# Designing a miniprotein for a strand surface edged with lysines

A surface that mixes aromatic and aliphatic side chains with lysines sets a binder two chemical tasks. It must cover the nonpolar groups, and it must compensate any polar group that it cuts off from water. This site, built from strands and adjoining loops, belongs to a Flavobacteriales protein annotated as nicotinic acid mononucleotide adenyltransferase; the sequence may represent just one domain.

Target sequence: MRKIVLVLMMLFVGLVYSQEDKKVTYEQKGDLVQATYYYDNGQVEQQGFFKQEKLHGEWKYYNEEGKEIAVGSYNLGKKVGKWTFKNDDSTKEVEYLDGKVINVSEVANSGS

Starting binder, 94 residues: MSIYELLVLKEGLPHIGSPEADSIAAEYPDVNVYGYHDAPDISLEDYDVEEYEDLTKEEVEEILEEYKEKGEDVEILIIKQGDKYNLYILRRKR

Modelled complex:
């Protein structure tokens, strides 16, 4: 049996749990669904959109202290455009074309 | 069994992926290495699977450097679990 059934089950389980579980919430916004995932401490872990049950649009990721640690975009399940990944020491910028890495650069964080 | 079914069995449902794993994978464009949501649709009937559990970031990078230097044609998945990483090495059967 192929993975299509499993993926649909995972998405279906996620939708059911998000309506009843405070760790994930979903909100319909037209043809998009906004999903918010939370850490056990209640802080937002990641937030973004689904379209047609696929990752779509801008997604943001946070650490447990609420600091943004990544941001980027998906087009129907594939990373596209510029993604930024941050840690305490540096910022990495990755360019994706249709899910494939085509450029990576990293610079030390300035200041403090 | 598909790679997604394996990941459900080993890592649980739902798996939301990890930007830290994706950030590591992005440093190795010459290696077929992926985070959860970027994983190719693979049927495991044609692959041998080797796994490493509870790795530090540095241990993951050491393994990826070995595969980069060898040039071996494998598919590698990085899954973050808590503060550690699990790696799955998929090698096509001969």
């Amino acid at each position: 049996m192929r993975k299509i059934v499993l993926v649909l089950m995972m998405l279906f389980v996620g939708l059911v749990y998000s309506q009843e579980d405070k760790k994930v919430t979903y909100e319909q916004k037209g043809d998009l669904v906004q999903a918010t995932y939370y850490y056990d401490n209640g802080q937002v872990e990641q937030q973004g959109f689904f379209k047609q049950e696929k990752l779509h649009g801008e997604w943001k990721y946070y650490n447990e202290e609420g600091k943004e640690i990544a941001v980027g975009s998906y087009n129907l399940g594939k990373k596209v455009g510029k993604w930024t990944f941050k840690n305490d020491d540096s910022t990495k910028e990755v360019e994706y074309l249709d899910g494939k890495v085509i450029n990576v650069s990293e610079v030390a964080n300035s200041g403090s | 069994m598909s790679i997604y079914e394996l990941l459900v069995l080993k890592e649980g449902l739902p798996h939301i992926g990890s930007p830290e794993a994706d950030s590591i994978a992005a440093e190795y464009p010459d290696v077929n290495v992926y985070g959860y949501h970027d994983a190719p649709d693979i049927s495991l009937e044609d692959y041998d699977v080797e796994e490493y559990e509870d790795l530090t970031k540095e241990e993951v990078e050491e393994i990826l450097e070995e595969y980069k230097e060898k040039g071996e044609d494998v598919e590698i998945l990085i899954i973050k679990q808590g503060d550690k990483y699990n790696l799955y090495i998929l090698r096509r059967k001969r």

None of these binders has been made or tested, and every structure and binding effect is computed. Each mutant is built on the best design so far, called the incumbent, and replaces it only if predicted to bind better. Edits always refer to the binder and come in groups, so their individual effects must be inferred.

## Helix 2 and the loop before it

If the starting design acquires S2E and D22E, which way does binding move?

Prediction: Downward, most likely. Binder position 2 makes no steady contact with either side chain. In helix 2, Glu22 repeats what Asp22 does, packing against target Lys79 and Phe85 and forming a salt bridge with the lysine. The contacts do not explain the decline.

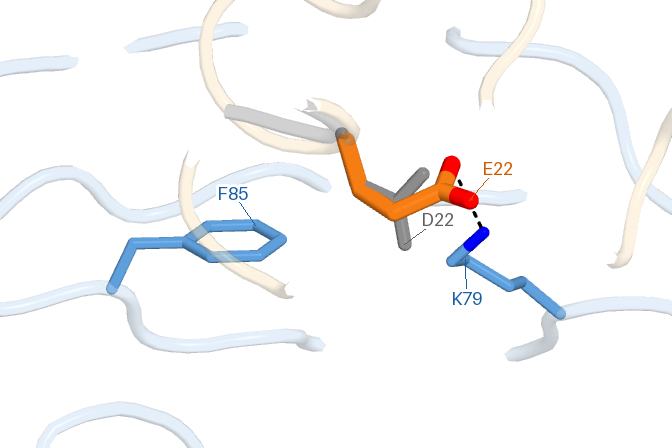
D22E beside target Lys79 and Phe85, with the old side chain gray, the new one orange and target residues blue. Only one of the repeated predictions is pictured each time, with dashes for its possible hydrogen bonds; the text goes by what most predictions agree on, which may be fewer bonds.

How do S2D, G17W and E20L alter recognition of the target?

Prediction: Recognition worsens greatly, and no reliable bound structure emerges. In the incumbent, binder Gly17 only grazes target Gln46, and binder Glu20 grazes target Ile69. A bulky tryptophan may not fit where the loop has glycine, though the other edits could contribute.

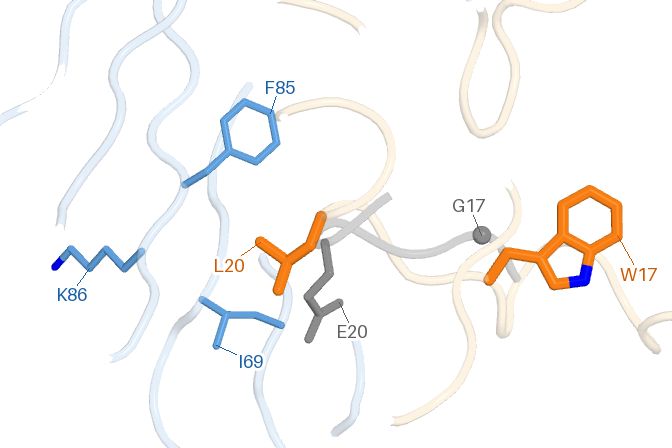
E20L and G17W with target Ile69, Phe85 and Lys86.

Is the mutant with L9E, L13E and G17N a stronger binder than the incumbent?

Prediction: Yes, stronger, and it becomes the incumbent. Binder Asn17 makes a backbone hydrogen bond with target Gln46, hydrogen-bonds to target Tyr61 and Tyr74, and packs on Tyr61. A small amide suits tyrosine hydroxyls, making this a plausible source of the gain. Binder Glu9 stays clear of the interface, while Glu13 brushes target Lys22. The pose also shifts, bringing binder Tyr4 against target Met1.

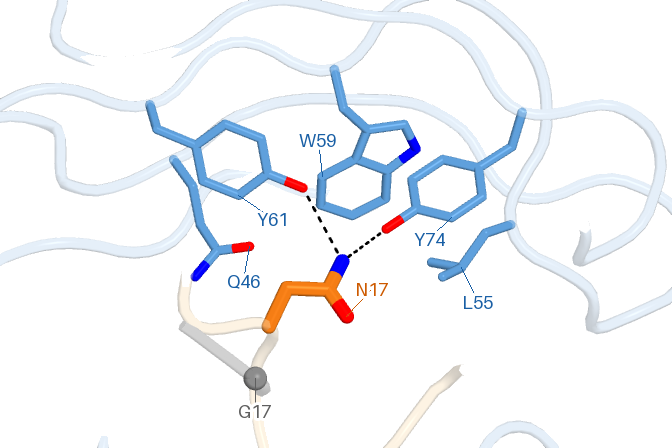
G17N among target Gln46, Tyr61 and Tyr74.

Suppose the incumbent gains Y4D and E27D: where does binding go?

Prediction: Upward, most likely, so both edits carry forward. Binder position 4, in helix 1, gives up its packing on target Met1 and Lys3, and binder Pro29 leaves target Val101 as the pose moves. Binder Asp27 keeps the salt bridge to target Lys92, without the glutamate's packing there or its closeness to target Glu106. Reduced repulsion might help, but the contacts offer only a partial explanation.

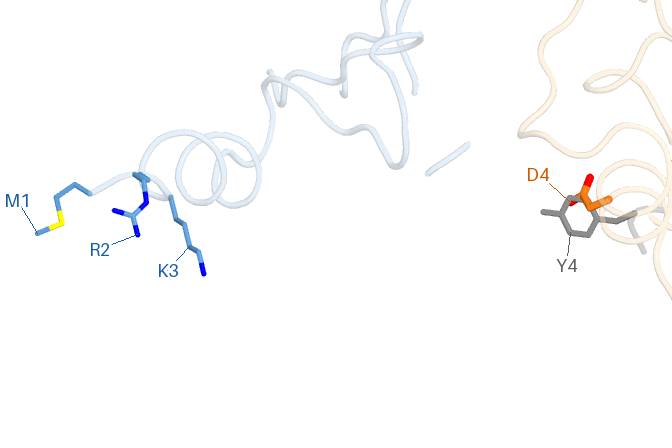
Y4D near target Met1, Arg2 and Lys3.

## The nonpolar patches and their borders

What do I16F, D22S and A26G do to recognition?

Prediction: It deteriorates sharply, leaving the binder's placement uncertain. Three contacts change at once: binder Ile16 on target Tyr37 and Gln46, binder Asp22 on target Lys79 and Phe85, and binder Ala26 on target Val94. Serine cannot form a salt bridge, and glycine both removes a packing methyl and tends to loosen a helix.

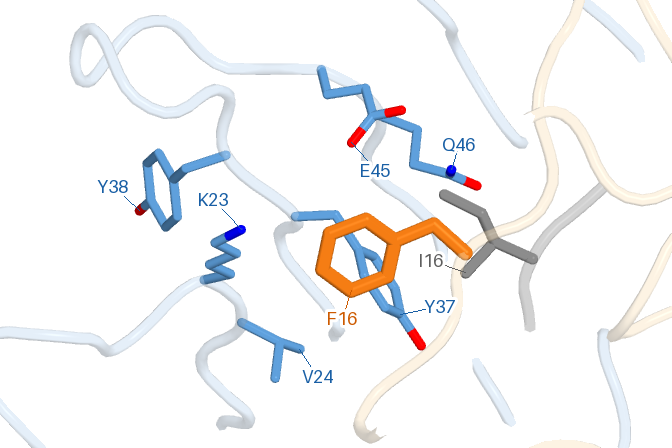
I16F beside target Tyr37, Glu45 and Gln46.

Does the mutant carrying E20A, S23D and A26F bind more strongly than the incumbent?

Prediction: No, far more weakly, with no dependable pose. Binder Ser23 ordinarily packs on target Phe85 and hydrogen-bonds to target Lys92, including through the backbone. Aspartate may be hard to bury in that spot, and phenylalanine may crowd the space between helix 2 and target Val94.

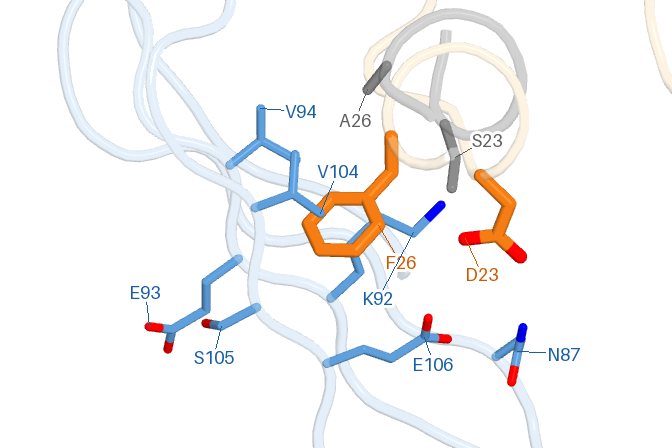
A26F and S23D overlaid on the incumbent's pose, near target Lys92, Val94 and Glu106.

With I16M and S23P added, in which direction does binding move?

Prediction: Steeply downward, and the model cannot settle on a complex. Methionine replaces the branched binder side chain that rests on target Tyr37 with a more flexible one. Proline lacks both a hydroxyl and a backbone NH, so it could disturb helix 2 and the hydrogen bonds to target Lys92.

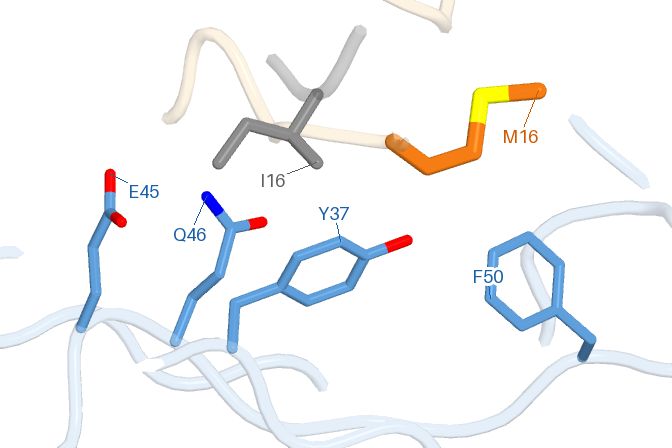
I16M overlaid on the incumbent's pose, beside target Tyr37, Gln46 and Phe50.

How does recognition respond to E13Q, N17V and E20Y?

Prediction: It becomes much poorer. Binder Val17 packs on target Tyr61 but loses the asparagine's hydrogen bonds to target Gln46 and Tyr74. Binder Tyr20 packs on target Ile69, binder Ile16 slips off target Gln46, and binder position 13 has no steady contact before or after. The new packing seems a poor exchange for polar bonds.

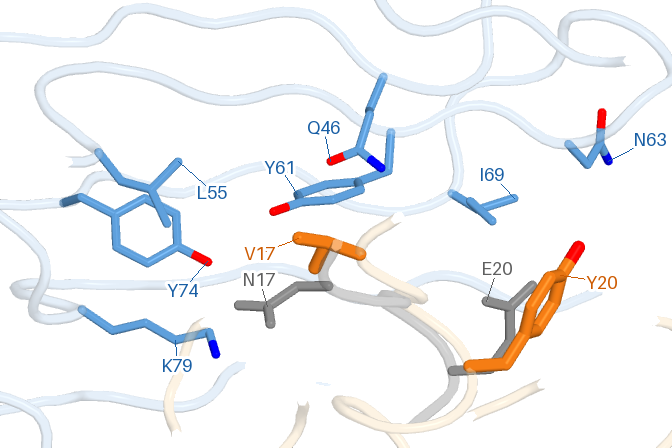
N17V and E20Y with target Gln46, Tyr61, Ile69 and Tyr74.

Do A26L, D27Y and D38Y together make a stronger binder?

Prediction: No, a much weaker one, without a trustworthy pose. The tyrosines remove two binder charges, Asp27 paired with target Lys92 and Asp38 paired with target Lys79. Losing both salt bridges is a likely cost, and leucine adds bulk facing target Val94.

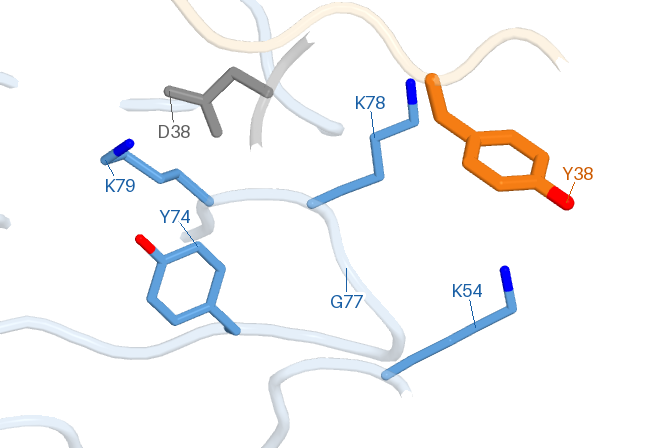
D38Y overlaid on the incumbent's pose, near target Tyr74, Gly77 and Lys79.

If the incumbent takes on E20D and A26Q, which way does binding go?

Prediction: Far downward, with no convincing bound arrangement. Binder Glu20 only skims target Ile69, although aspartate there is less favorable to a helix. Glutamine puts a longer, polar group where the methyl of binder Ala26 meets target Val94, which may be the greater mismatch.

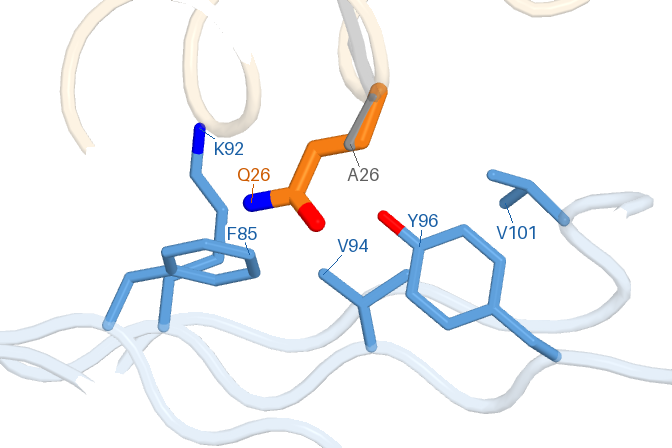
A26Q overlaid on the incumbent's pose, among target Phe85, Val94 and Tyr96.

## The lysines and the loops facing them

How do E20A, D27R and H37Q change recognition?

Prediction: Recognition suffers greatly. Binder Arg27 sets a positive charge beside target Lys92, plausibly turning attraction into repulsion. Binder Gln37 packs on target Leu55 as histidine does, and binder Ala20 has no steady contact. In the shifted pose, binder Ile16 gains target Trp59, but binder Asn17 loses its bond to target Gln46 and binder Pro19 leaves target Ile69.

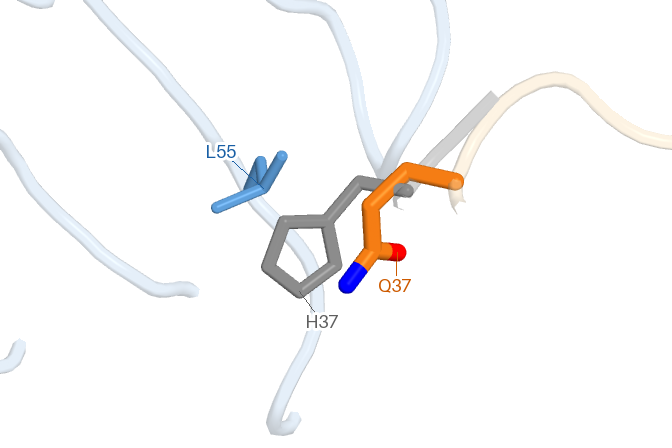
H37Q next to target Leu55.

Is the V8L, H37S and S43D mutant stronger than the incumbent?

Prediction: Yes, stronger, and all three edits are kept. Binder Ser37 trades the histidine's packing on target Leu55 for hydrogen bonds to target Tyr74 and Lys79, plus packing on Tyr74. A short hydroxyl side chain appears well matched to this polar pair. As the pose adjusts, binder Glu13 settles against target Lys22 and binder Asn17 releases target Tyr74. Binder positions 8 and 43 make no steady contact, though indirect effects remain possible.

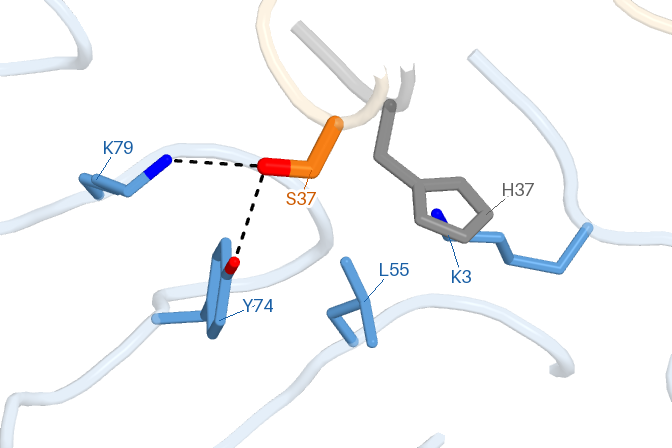
H37S with target Leu55, Tyr74 and Lys79.

Were the incumbent to acquire D22N, A26T and A39V, how would binding move?

Prediction: Sharply downward, and no reliable pose is found. Asparagine preserves the size of binder Asp22 but removes the charge that pairs with target Lys79. Threonine adds branching opposite target Val94 and suits a helix less well than alanine. Binder Ala39 has no steady contact to lose.

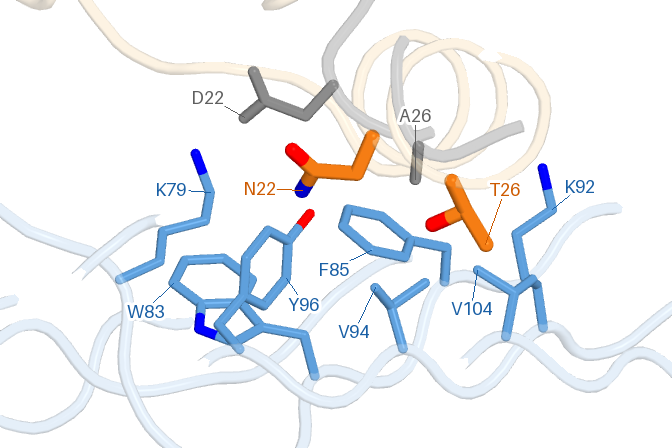
D22N and A26T overlaid on the incumbent's pose, with target Lys79, Phe85 and Val94.

What happens to recognition with L8V, D27F and Y36W?

Prediction: It worsens greatly, and the bound geometry is left in doubt. Of these binder residues, only Asp27 has a steady target contact. Phenylalanine would end its salt bridge with target Lys92, which apparently matters even though this incumbent holds the aspartate near target Glu106.

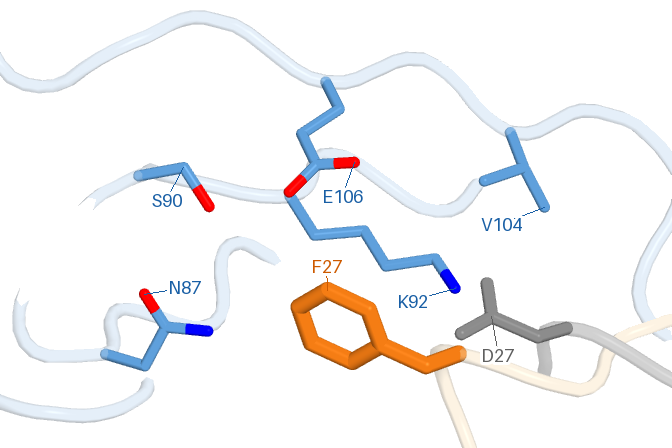
D27F near target Asn87, Lys92 and Glu106.

Does the mutant with Y36E, D38E and P40G outbind the incumbent?

Prediction: No, it is far weaker. Binder Asp38 packs and pairs with target Lys79, whereas Glu38 merely brushes target Lys79 and Gly99. Binder Glu36 has no steady contact, binder Gly40 grazes target Met1, and binder Glu13 stops packing on target Lys22. Keeping the charge does not keep the salt bridge, perhaps because the longer side chain or looser loop misplaces it.

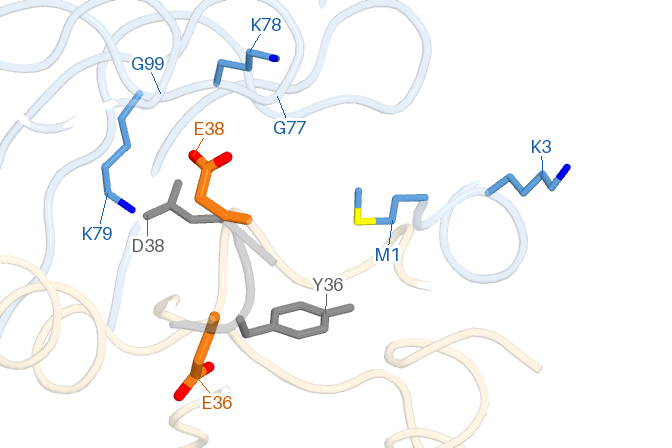
D38E and Y36E with target Lys3, Lys79 and Gly99.

Given E13Q, D22N and D38T, where does binding head?

Prediction: Steeply downward, with no credible complex. Each edit neutralizes a binder acid that forms a salt bridge in the incumbent: Glu13 with target Lys22, and Asp22 and Asp38 with target Lys79. Neutral polar groups seem unable to replace all three.

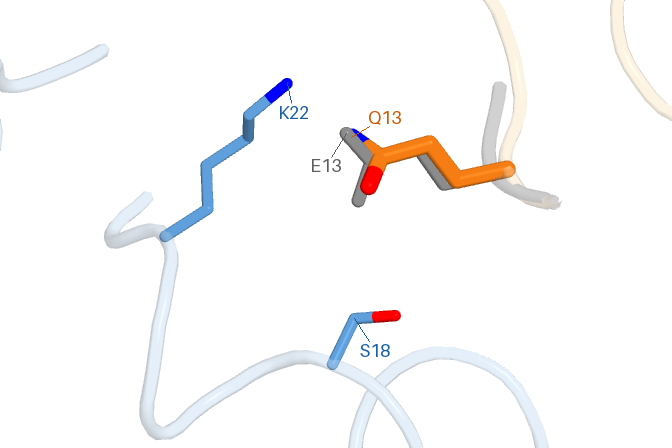
E13Q overlaid on the incumbent's pose, near target Ser18 and Lys22.

## Helix 2 along the strands

How do I3V, D4K and A26L affect recognition?

Prediction: Recognition worsens. The helix 1 positions stay out of steady contact, while binder Leu26 reaches target Phe85 and Lys92 as well as Val94. The pose shifts, and binder Asn17 regains target Tyr74, but binder Asp22 loses packing on target Lys79 and binder Ser23 on target Phe85. Leucine can be accommodated, seemingly at its neighbors' expense.

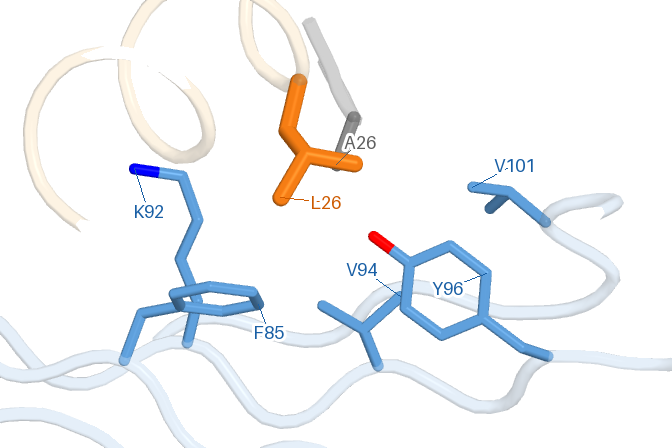
A26L among target Phe85, Lys92 and Val94.

Is the E13N, D22S and S37D mutant the stronger binder?

Prediction: No, it is weaker. Binder Asn13 loses target Lys22 and only grazes target Tyr17. Binder Ser22 stays on target Phe85 but offers target Lys79 a hydrogen bond in place of a salt bridge. In the shifted pose, binder Asp37 pairs with that lysine, retains target Tyr74 and adds a backbone hydrogen bond with target Lys3. The new salt bridge may partly offset the two lost.

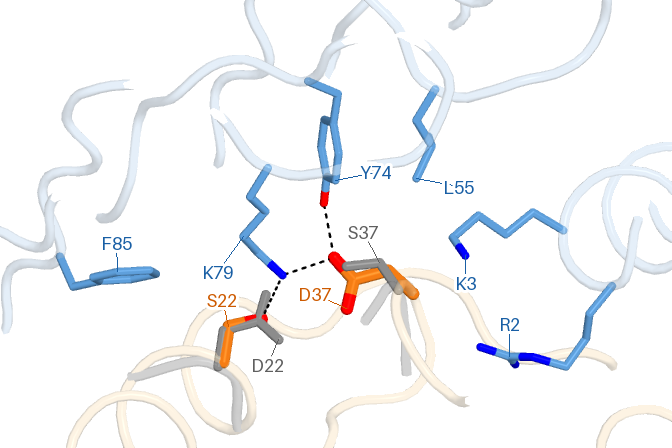
S37D and D22S with target Lys3, Tyr74, Lys79 and Phe85.

If D4W and S23Y are introduced, which way does binding move?

Prediction: Far downward. Binder Trp4 makes no steady contact. Binder Tyr23 packs on target Phe85 and Lys92, keeps the backbone bond to Lys92, and exchanges the other Lys92 hydrogen bond for bonds to target Asn87, Ser90 and Glu106. Binder Asn17 gains packing on target Tyr61, while binder Glu13 loses it on target Lys22. These contacts do not readily explain so large a drop.

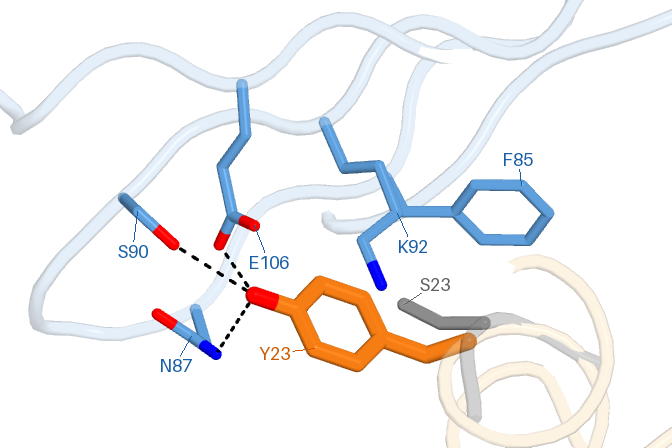
S23Y with target Phe85, Asn87, Ser90, Lys92 and Glu106.

## What this target wants

The best design carries Y4D, V8L, L9E, L13E, G17N, E27D, H37S and S43D. Its interface is modelled with confidence, and it is predicted to bind far better than the start.

Final binder: MSIDELLLEKEGEPHINSPEADSIAADYPDVNVYGYSDAPDIDLEDYDVEEYEDLTKEEVEEILEEYKEKGEDVEILIIKQGDKYNLYILRRKR

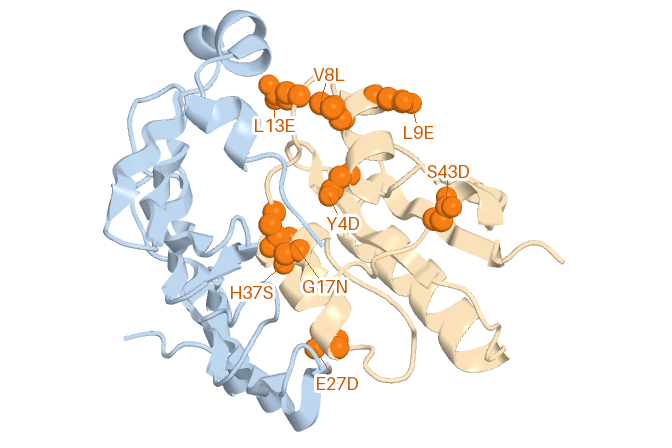
The final complex, with the target pale blue, the binder pale orange and side chains that differ from the start as orange spheres.

The predictions favor compact side chains on the face of helix 2. Binder Pro19, never edited, packs on target Tyr61, Ile69, Ala70 and Phe85. Binder Ser23 fits against target Phe85 and hydrogen-bonds to target Lys92, and binder Ala26 meets target Val94. In the preceding loop, binder Ile16 provides nonpolar packing on target Lys22 and Tyr37.

Around this core, they favor acids facing the lysines: binder Glu13 for target Lys22, binder Asp22 and Asp38 for target Lys79, and binder Asp27 for target Lys92. At the last three, the short aspartate appears preferable to glutamate. Small polar residues complete the interface, with binder Asn17 at target Gln46 and binder Ser37 at target Tyr74 and Lys79.

With the caution that no edit is tried alone, the predictions argue against neutralizing or reversing those acids, enlarging binder positions 23 and 26, or making position 17 hydrophobic. They also give no support to replacing binder Ile16 or Glu20. Extra contacts are no sure gain here, particularly when they displace an existing salt bridge or hydrogen bond.